How does a small helical protein grip a surface where aromatic and aliphatic side chains lie among charged ones? It has to cover the greasy patches while leaving the neighboring lysines, glutamates and backbone groups with suitable partners or with access to water. That is the problem at this site on the large ribosomal subunit protein uL22 from Candidatus Portiera aleyrodidarum.

Here is the target sequence: MEEVSAKFCGVRLSAQKARLVANQIRGKSVYRALEILNFSSKKASDIIKKTLKSVMYNAKKNNGMKIEKLIISGIWINEGKSLKRNLPRAKGRNDSIIKRTCHINIRVKEKNR

And here is our starting minibinder, 70 residues long: SSELYNKIFKILVELSKILSKDQLYEIVGEIIFIYFEADDFNEDFKPSDEEDQEFSEFILRSMEYIDSLQ

Here is the predicted structure of the unmutated complex.
């Protein structure tokens, strides 16, 4: 079966937090995954929902796929580059803050009904 | 609003009397696409978390209803 994918790169979100949400939706129909993401209060859920919307749009628009038949055939998270920031807090003191990033990959296919 | 989705669901039920199961699935799929297209491209349509929740509940309710049809 034809598969369609989308990637959201350099997201300000740790791979660990993203994987927790990804594990909840892997293998589910797109509409079941949307419910899970919409009822979750996690930042990762909002970001993964954006990626899911992109892949759904591409599947329908570019590949003529039917949204009602889509399932999440794959979702995986790669670690991205960490962003280092120095934030002065008090006179004569610097704190380094590491901002984790990740890449979100979602792949969908049509299931037979 | 939940009142709007209840009205749309009742329309779907009436359509089930004259449309095939596959046609009903396609209608729900188009509703999903329209909702996302409006979210992405219409600056005036920015659904709240609560509106997104109501929409996703309506979609799941509709899909389960269609699944139950002969």
């Amino acid at each position: 079966m034809e598969e369609v994918s989308a990637k959201f790169c350099g997201v300000r979100l740790s791979a660990q937090k993203a994987r927790l949400v990804a594990n909840q939706i892997r293998g589910k129909s797109v509409y079941r995954a949307l419910e899970i993401l919409n009822f979750s209060s996690k930042k990762a859920s909002d970001i993964i929902k954006k990626t899911l919307k992109s892949v759904m749009y591409n599947a329908k628009k570019n590949n003529g796929m039917k949204i009602e038949k889509l399932i999440i055939s794959g979702i995986w998270i790669n670690e991205g580059k960490s962003l280092k920031r120095n934030l002065p807090r008090a006179k004569g003191r610097n704190d380094s803050i590491i901002k984790r990033t990740c890449h979100i990959n979602i792949r969908v296919k049509e299931k037979n009904r | 609003s939940s009142e709007l989705y209840n009205k749309i669901f009742k329309i779907l039920v009436e359509l089930s009397k004259i449309l095939s199961k596959d046609q009903l699935y396609e209608i729900v799929g188009e509703i999903i696409f329209i909702y996302f297209e409006a979210d992405d491209f219409n600056e005036d349509f920015k659904p709240s978390d609560e509106e997104d929740q109501e929409f996703s509940e309506f979609i799941l309710r509709s899909m389960e209803y269609i699944d139950s049809l002969q």

The binder meets the target with its second and third helices. We compare each variant with the template, meaning the best design so far. All structures are models, and calculation rather than experiment decides whether a replacement strengthens, weakens or maintains binding.

## Position 60

We begin on helix 3 with p.Leu60Arg. The binder's leucine rests against Tyr31, Arg32 and Glu35 of the target. This variant comes out behind in the prediction, so we keep the starting design. The model cannot place the variant reliably, which leaves us no new contacts to inspect. Plausibly, arginine gives up compact hydrophobic packing and brings a positive charge too near the target's Arg32.

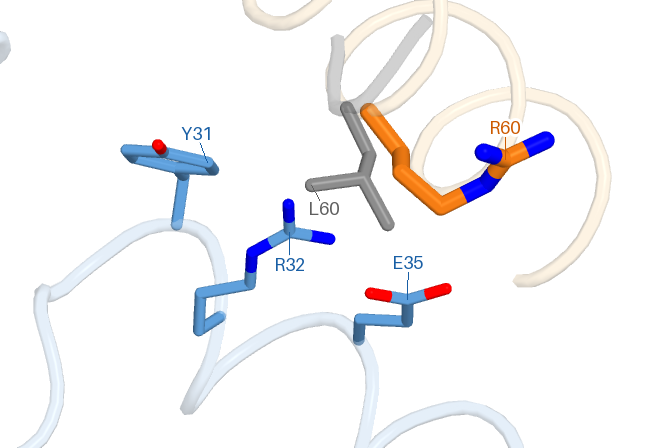
Here p.Leu60Arg appears with the old side chain in gray, the new one in orange, and target residues Tyr31, Arg32 and Glu35 in blue. Dashes in these pictures mark polar contacts in a single prediction; the text counts only contacts that most of the models share.

## Positions 32 and 53

Next comes p.Ile32Met/p.Gln53Glu. Ile32, on helix 2, touches the target's Ile67, while Gln53, on helix 3, lies against the target's Asn38 and Phe39 and hydrogen-bonds to the Asn38 backbone. Predicted binding is sharply reduced, and we keep neither replacement. No trustworthy bound arrangement emerges. A charged glutamate cannot donate a hydrogen bond as glutamine can, which may matter here, but we cannot separate its effect from the methionine's.

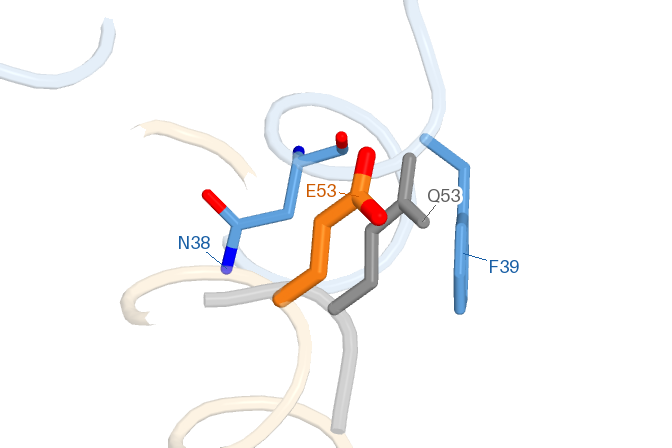
The replacement p.Gln53Glu is shown beside target residues Asn38 and Phe39.

## Position 25

With p.Tyr25Asp, we change a helix 2 residue whose ring leans on the target's Glu68. The calculation strongly disfavors this variant, and the template stands. Again the bound geometry is uncertain, but a likely explanation is repulsion between the new carboxylate and that glutamate, together with lost packing.

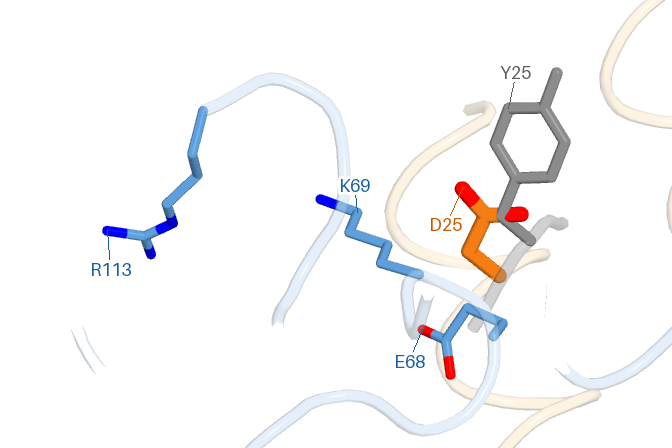
Target residues Glu68, Lys69 and Arg113 are drawn with p.Tyr25Asp.

## Position 40

Farther along helix 2, p.Asp40Met replaces an aspartate that has no steady contact with the target. The variant comes out far ahead in the prediction and becomes the template. Met40 now lies against the target's Tyr57, as does the binder's Glu37. Meanwhile, the binder's Glu26 loses both its salt bridge to the target's Lys66 and its close approach to the like-charged Glu68. The gain probably comes from covering the tyrosine ring with a long, flexible, nonpolar side chain.

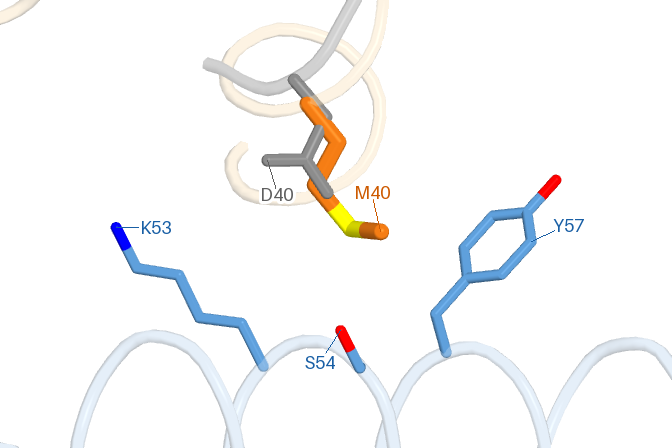
We see p.Asp40Met with Lys53, Ser54 and Tyr57 of the target.

## Positions 49 and 57

Now consider p.Asp49Lys/p.Glu57Leu, both on helix 3. The binder's Asp49 has no lasting partner, and its Glu57 sits against the target's Phe39. Predicted binding is improved, and we carry both replacements forward. The new lysine hydrogen-bonds to the target backbone at Asn38 and Ser40, while Leu57 keeps the Phe39 contact. Lysine offers reach and a donor group, and leucine is a more natural neighbor for a phenyl ring, so either or both could be responsible.

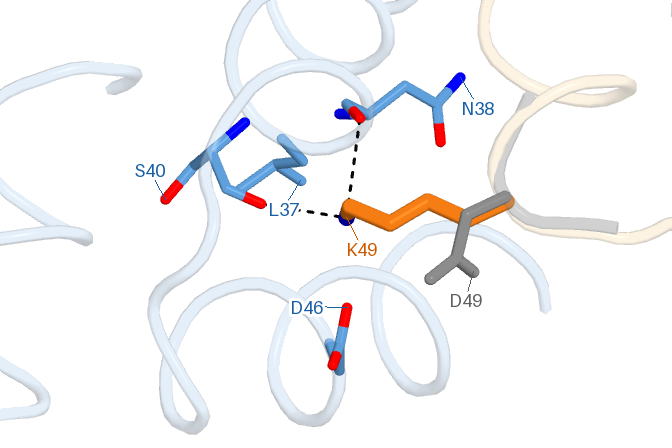
This view shows p.Asp49Lys near target residues Leu37, Asn38, Ser40 and Asp46.

## Position 49

In p.Lys49Arg, we exchange the binder lysine that reaches the backbone of the target's Asn38 and Ser40. Predicted binding is essentially unchanged, and lysine stays. Arginine retains the bond to Ser40 but not to Asn38, and elsewhere the binder's Phe33 leaves the target's Ile67. It seems that either long, positive donor can serve here.

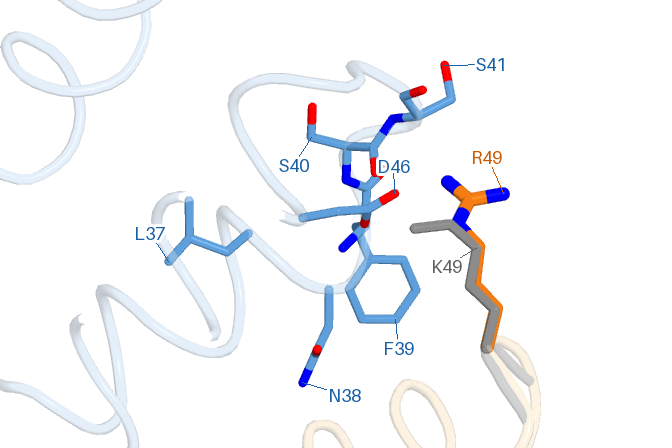
Around p.Lys49Arg are the target's Leu37 through Ser41 and Asp46.

## Position 29

What about p.Gly29Ser? This helix 2 glycine only grazes the target's Ile67 and Glu68. The variant is disfavored by the calculation and set aside. Serine does hydrogen-bond to Glu68, and new contacts appear with the target's Lys53, Tyr57 and Lys61. However, the binder's Phe33 loses the target's Ile67, and its Ser56 and Leu60 no longer rest on the target's Glu35. Perhaps even a small side chain here shifts how both helices sit.

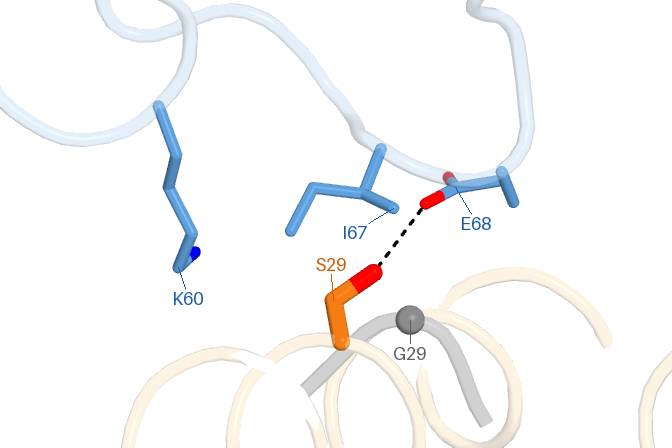
The target's Lys60, Ile67 and Glu68 accompany p.Gly29Ser.

## Positions 6 and 68

The variant p.Asn6Asp/p.Ser68Glu alters binder helices 1 and 3, at residues with no regular target contact. It comes out level in the prediction, so the template remains. Neither new carboxylate engages the target, which is presumably why the extra charge matters so little.

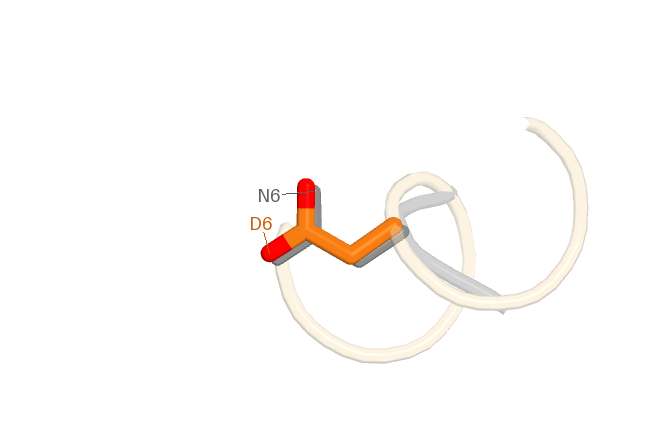
Here p.Asn6Asp is shown with no target residue near enough to draw.

## Position 26

Back on helix 2, p.Glu26Trp replaces a glutamate that now just brushes the target's Lys66 and Glu68. The calculation has no real preference, and we retain glutamate. Tryptophan skims the same residues, while the binder's Phe33 slips off the target's Ile67. A large ring apparently finds little to cover at this edge.

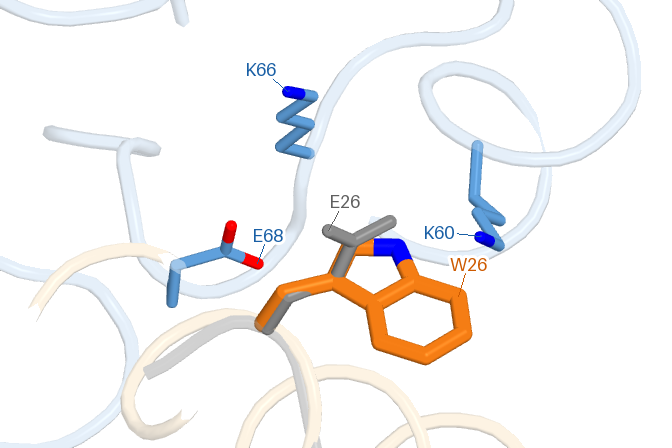
The replacement p.Glu26Trp is drawn with the target's Lys60, Lys66 and Glu68.

## Position 40 again

With p.Met40Val, we revisit the binder methionine lying on the target's Tyr57. Predicted binding is reduced, so methionine stays. Valine makes no consistent target contact, just as aspartate made none. Being nonpolar thus appears insufficient: the side chain probably needs the length to reach the ring.

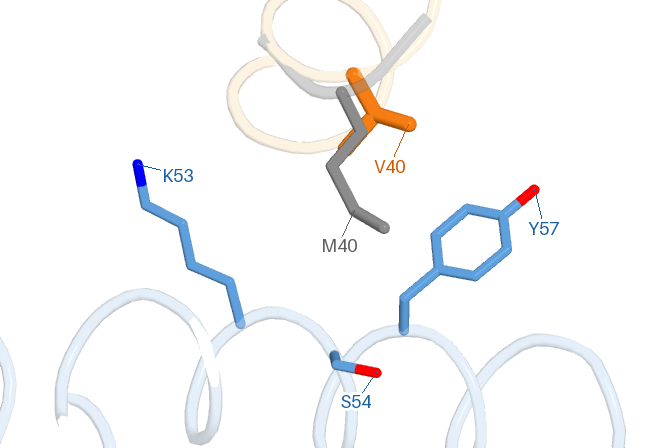
Target residues Lys53, Ser54 and Tyr57 are shown around p.Met40Val.

## Positions 25 and 52

Next is p.Tyr25Arg/p.Asp52Ala. Tyr25 rests on the target's Glu68. Asp52, on helix 3, forms a salt bridge with the target's Lys49 and a backbone hydrogen bond to its Asn38. The variant roughly ties with the template in the prediction and is not adopted. Arg25 still lies against Glu68, Ala52 hardly reaches Asn38, and the binder's Met40 picks up the target's Lys53. The salt bridge may be dispensable, or arginine near a glutamate may compensate for its loss.

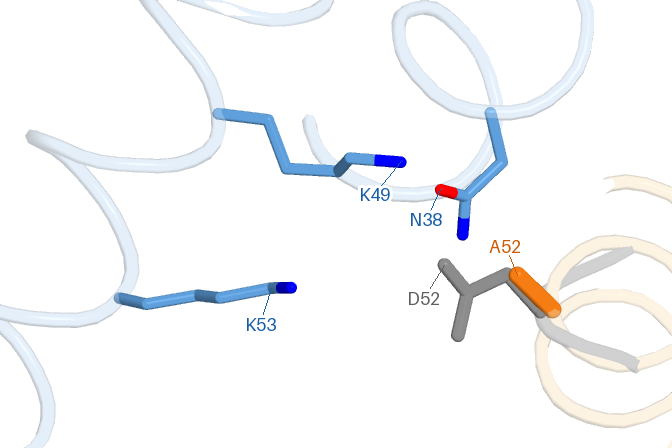
We see p.Asp52Ala beside the target's Asn38, Lys49 and Lys53.

## Positions 36 and 63

In p.Phe36Leu/p.Met63Lys, we change both contacting helices. Phe36, on helix 2, meets the target's Leu34, Lys53 and Met56, and Met63, on helix 3, meets its Tyr31. Predicted binding stays about the same, as does our choice of template. Leu36 touches the target's Lys53, Met56 and Tyr57, while Lys63 lies along Tyr31 and hydrogen-bonds to it. The binder's Phe33 and Leu60 lose the target's Ile67 and Tyr31, respectively, so gains and losses may cancel.

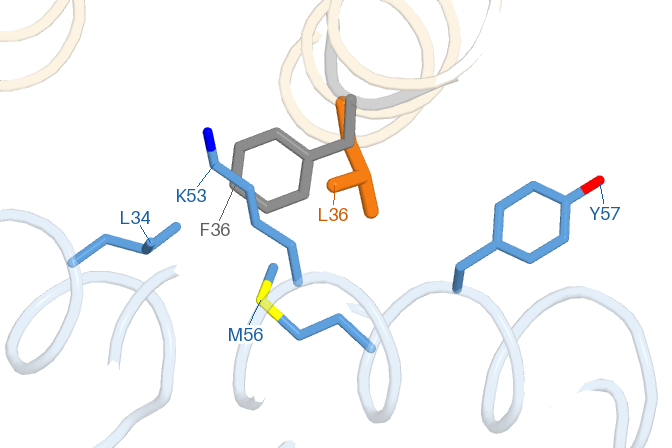
This view places p.Phe36Leu among target residues Leu34, Lys53, Met56 and Tyr57.

## Position 53

Now p.Gln53His replaces the binder glutamine that nestles against the target's Asn38 and Phe39 and bonds to the Asn38 backbone. It falls far behind in the prediction and is dropped. Histidine keeps those same contacts, so they do not explain the result. Nearby, though, the binder's Lys49 and Asp52 lose hydrogen bonds to the target's Ser40 and Asn38, respectively, and its Ser56 leaves the target's Glu35. The rigid ring may disturb a network that glutamine fits.

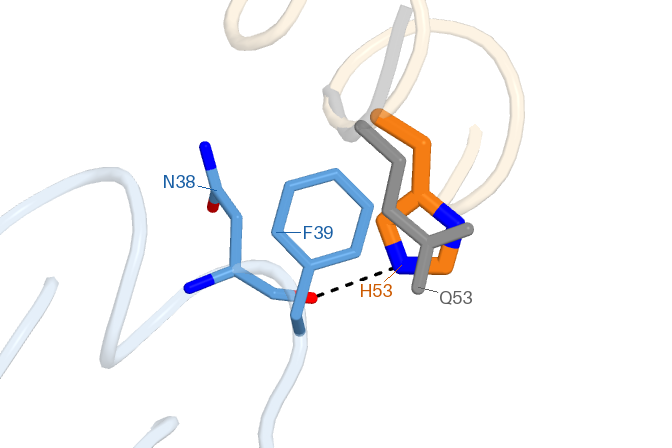
The target's Asn38 and Phe39 are drawn next to p.Gln53His.

## Position 25 again

The replacement p.Tyr25His returns us to the binder tyrosine beside the target's Glu68. The calculation rates the two designs about equally, and tyrosine remains. Histidine preserves the contact, as arginine did. Together with the aspartate result, this suggests that the position accepts various side chains that reach Glu68 without bringing a negative charge.

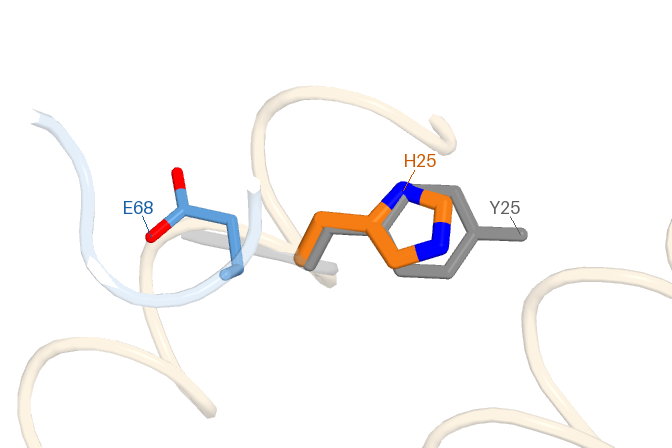
Here p.Tyr25His appears with the target's Glu68.

## Position 36

With p.Phe36Ile, we change only the binder ring that touches the target's Leu34, Lys53 and Met56. This variant is favored by the calculation and becomes the template. Isoleucine keeps Lys53 and Met56 but gives up Leu34. The binder's Met40 gains contact with the target's Lys53, while Phe33 loses the target's Ile67. A more compact side chain may let helix 2 settle better. Leucine brought no predicted gain, but it came with another replacement, so that comparison is not clean.

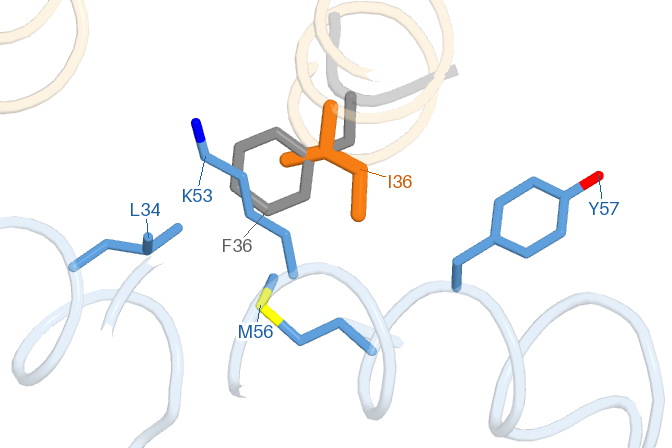
Target residues Leu34, Lys53, Met56 and Tyr57 surround p.Phe36Ile.

## Position 56

On helix 3, p.Ser56Phe replaces a serine that touches the target's Glu35 and hydrogen-bonds to its Asn38. The variant comes out behind in the prediction, and serine stays. Phenylalanine reaches the target's Leu34 instead, and the hydrogen bonds to Asn38 from binder positions 49, 52 and 56 disappear. Elsewhere, the target's Ile67 regains Phe33, and its Lys53 trades Met40 for a salt bridge with Asp52. The bulky ring probably costs more in polar contacts than it returns in packing.

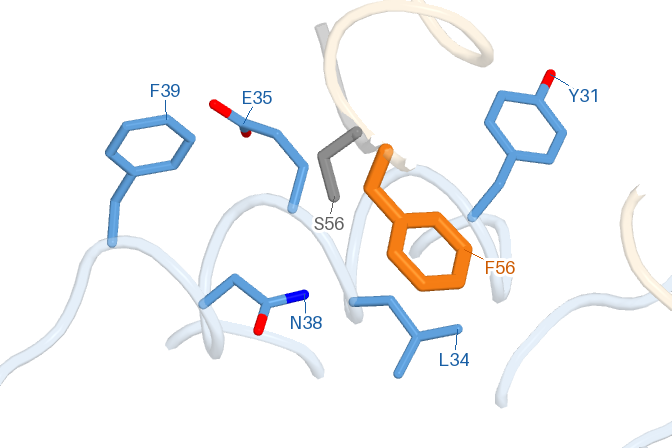
We see p.Ser56Phe with the target's Tyr31, Leu34, Glu35, Asn38 and Phe39.

## What the target wants

The best design overall carries p.Phe36Ile/p.Asp40Met/p.Asp49Lys/p.Glu57Leu. It comes out far ahead of the start in the prediction, and its interface is modelled with confidence.

Its sequence is: SSELYNKIFKILVELSKILSKDQLYEIVGEIIFIYIEADMFNEDFKPSKEEDQEFSLFILRSMEYIDSLQ

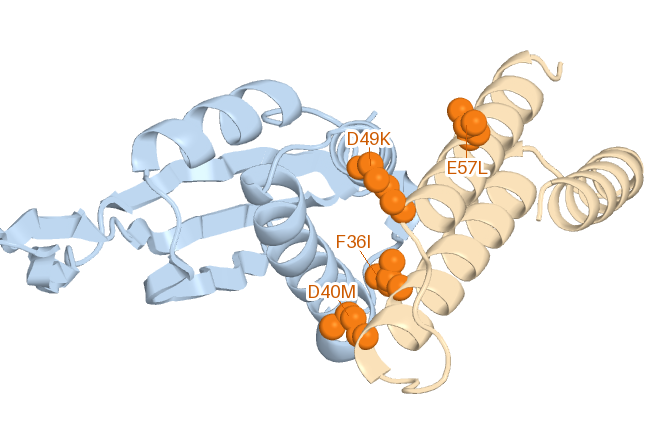
The final complex has the target in pale blue, the binder in pale orange, and side chains that differ from the start as orange spheres.

On helix 2, the predictions favor nonpolar cover for the target's Lys53, Met56 and Tyr57, with a compact isoleucine at binder position 36 and a long methionine at 40. The binder's Phe33, Glu37 and Phe41 also meet Tyr57, and Ile32 meets the target's Ile67. Alongside, its Glu30 and Asp39 form salt bridges with the target's Lys60 and Lys53, although no variant tests these pairs.

On helix 3, they favor a polar network around the target's Asn38, with glutamine at binder position 53, a small serine at 56 and a long, positive donor at 49. Beside it, the binder's Leu57 covers the target's Phe39, while Ile59, Leu60 and Met63 gather around the target's Tyr31.

The calculations argue against aspartate at binder position 25, serine in place of Gly29, short side chains at 40, histidine at 53, a bulky ring at 56 and arginine at 60. Overall, they favor a binder that reaches the target's aromatic rings while leaving the hydrogen bonds around Asn38 intact.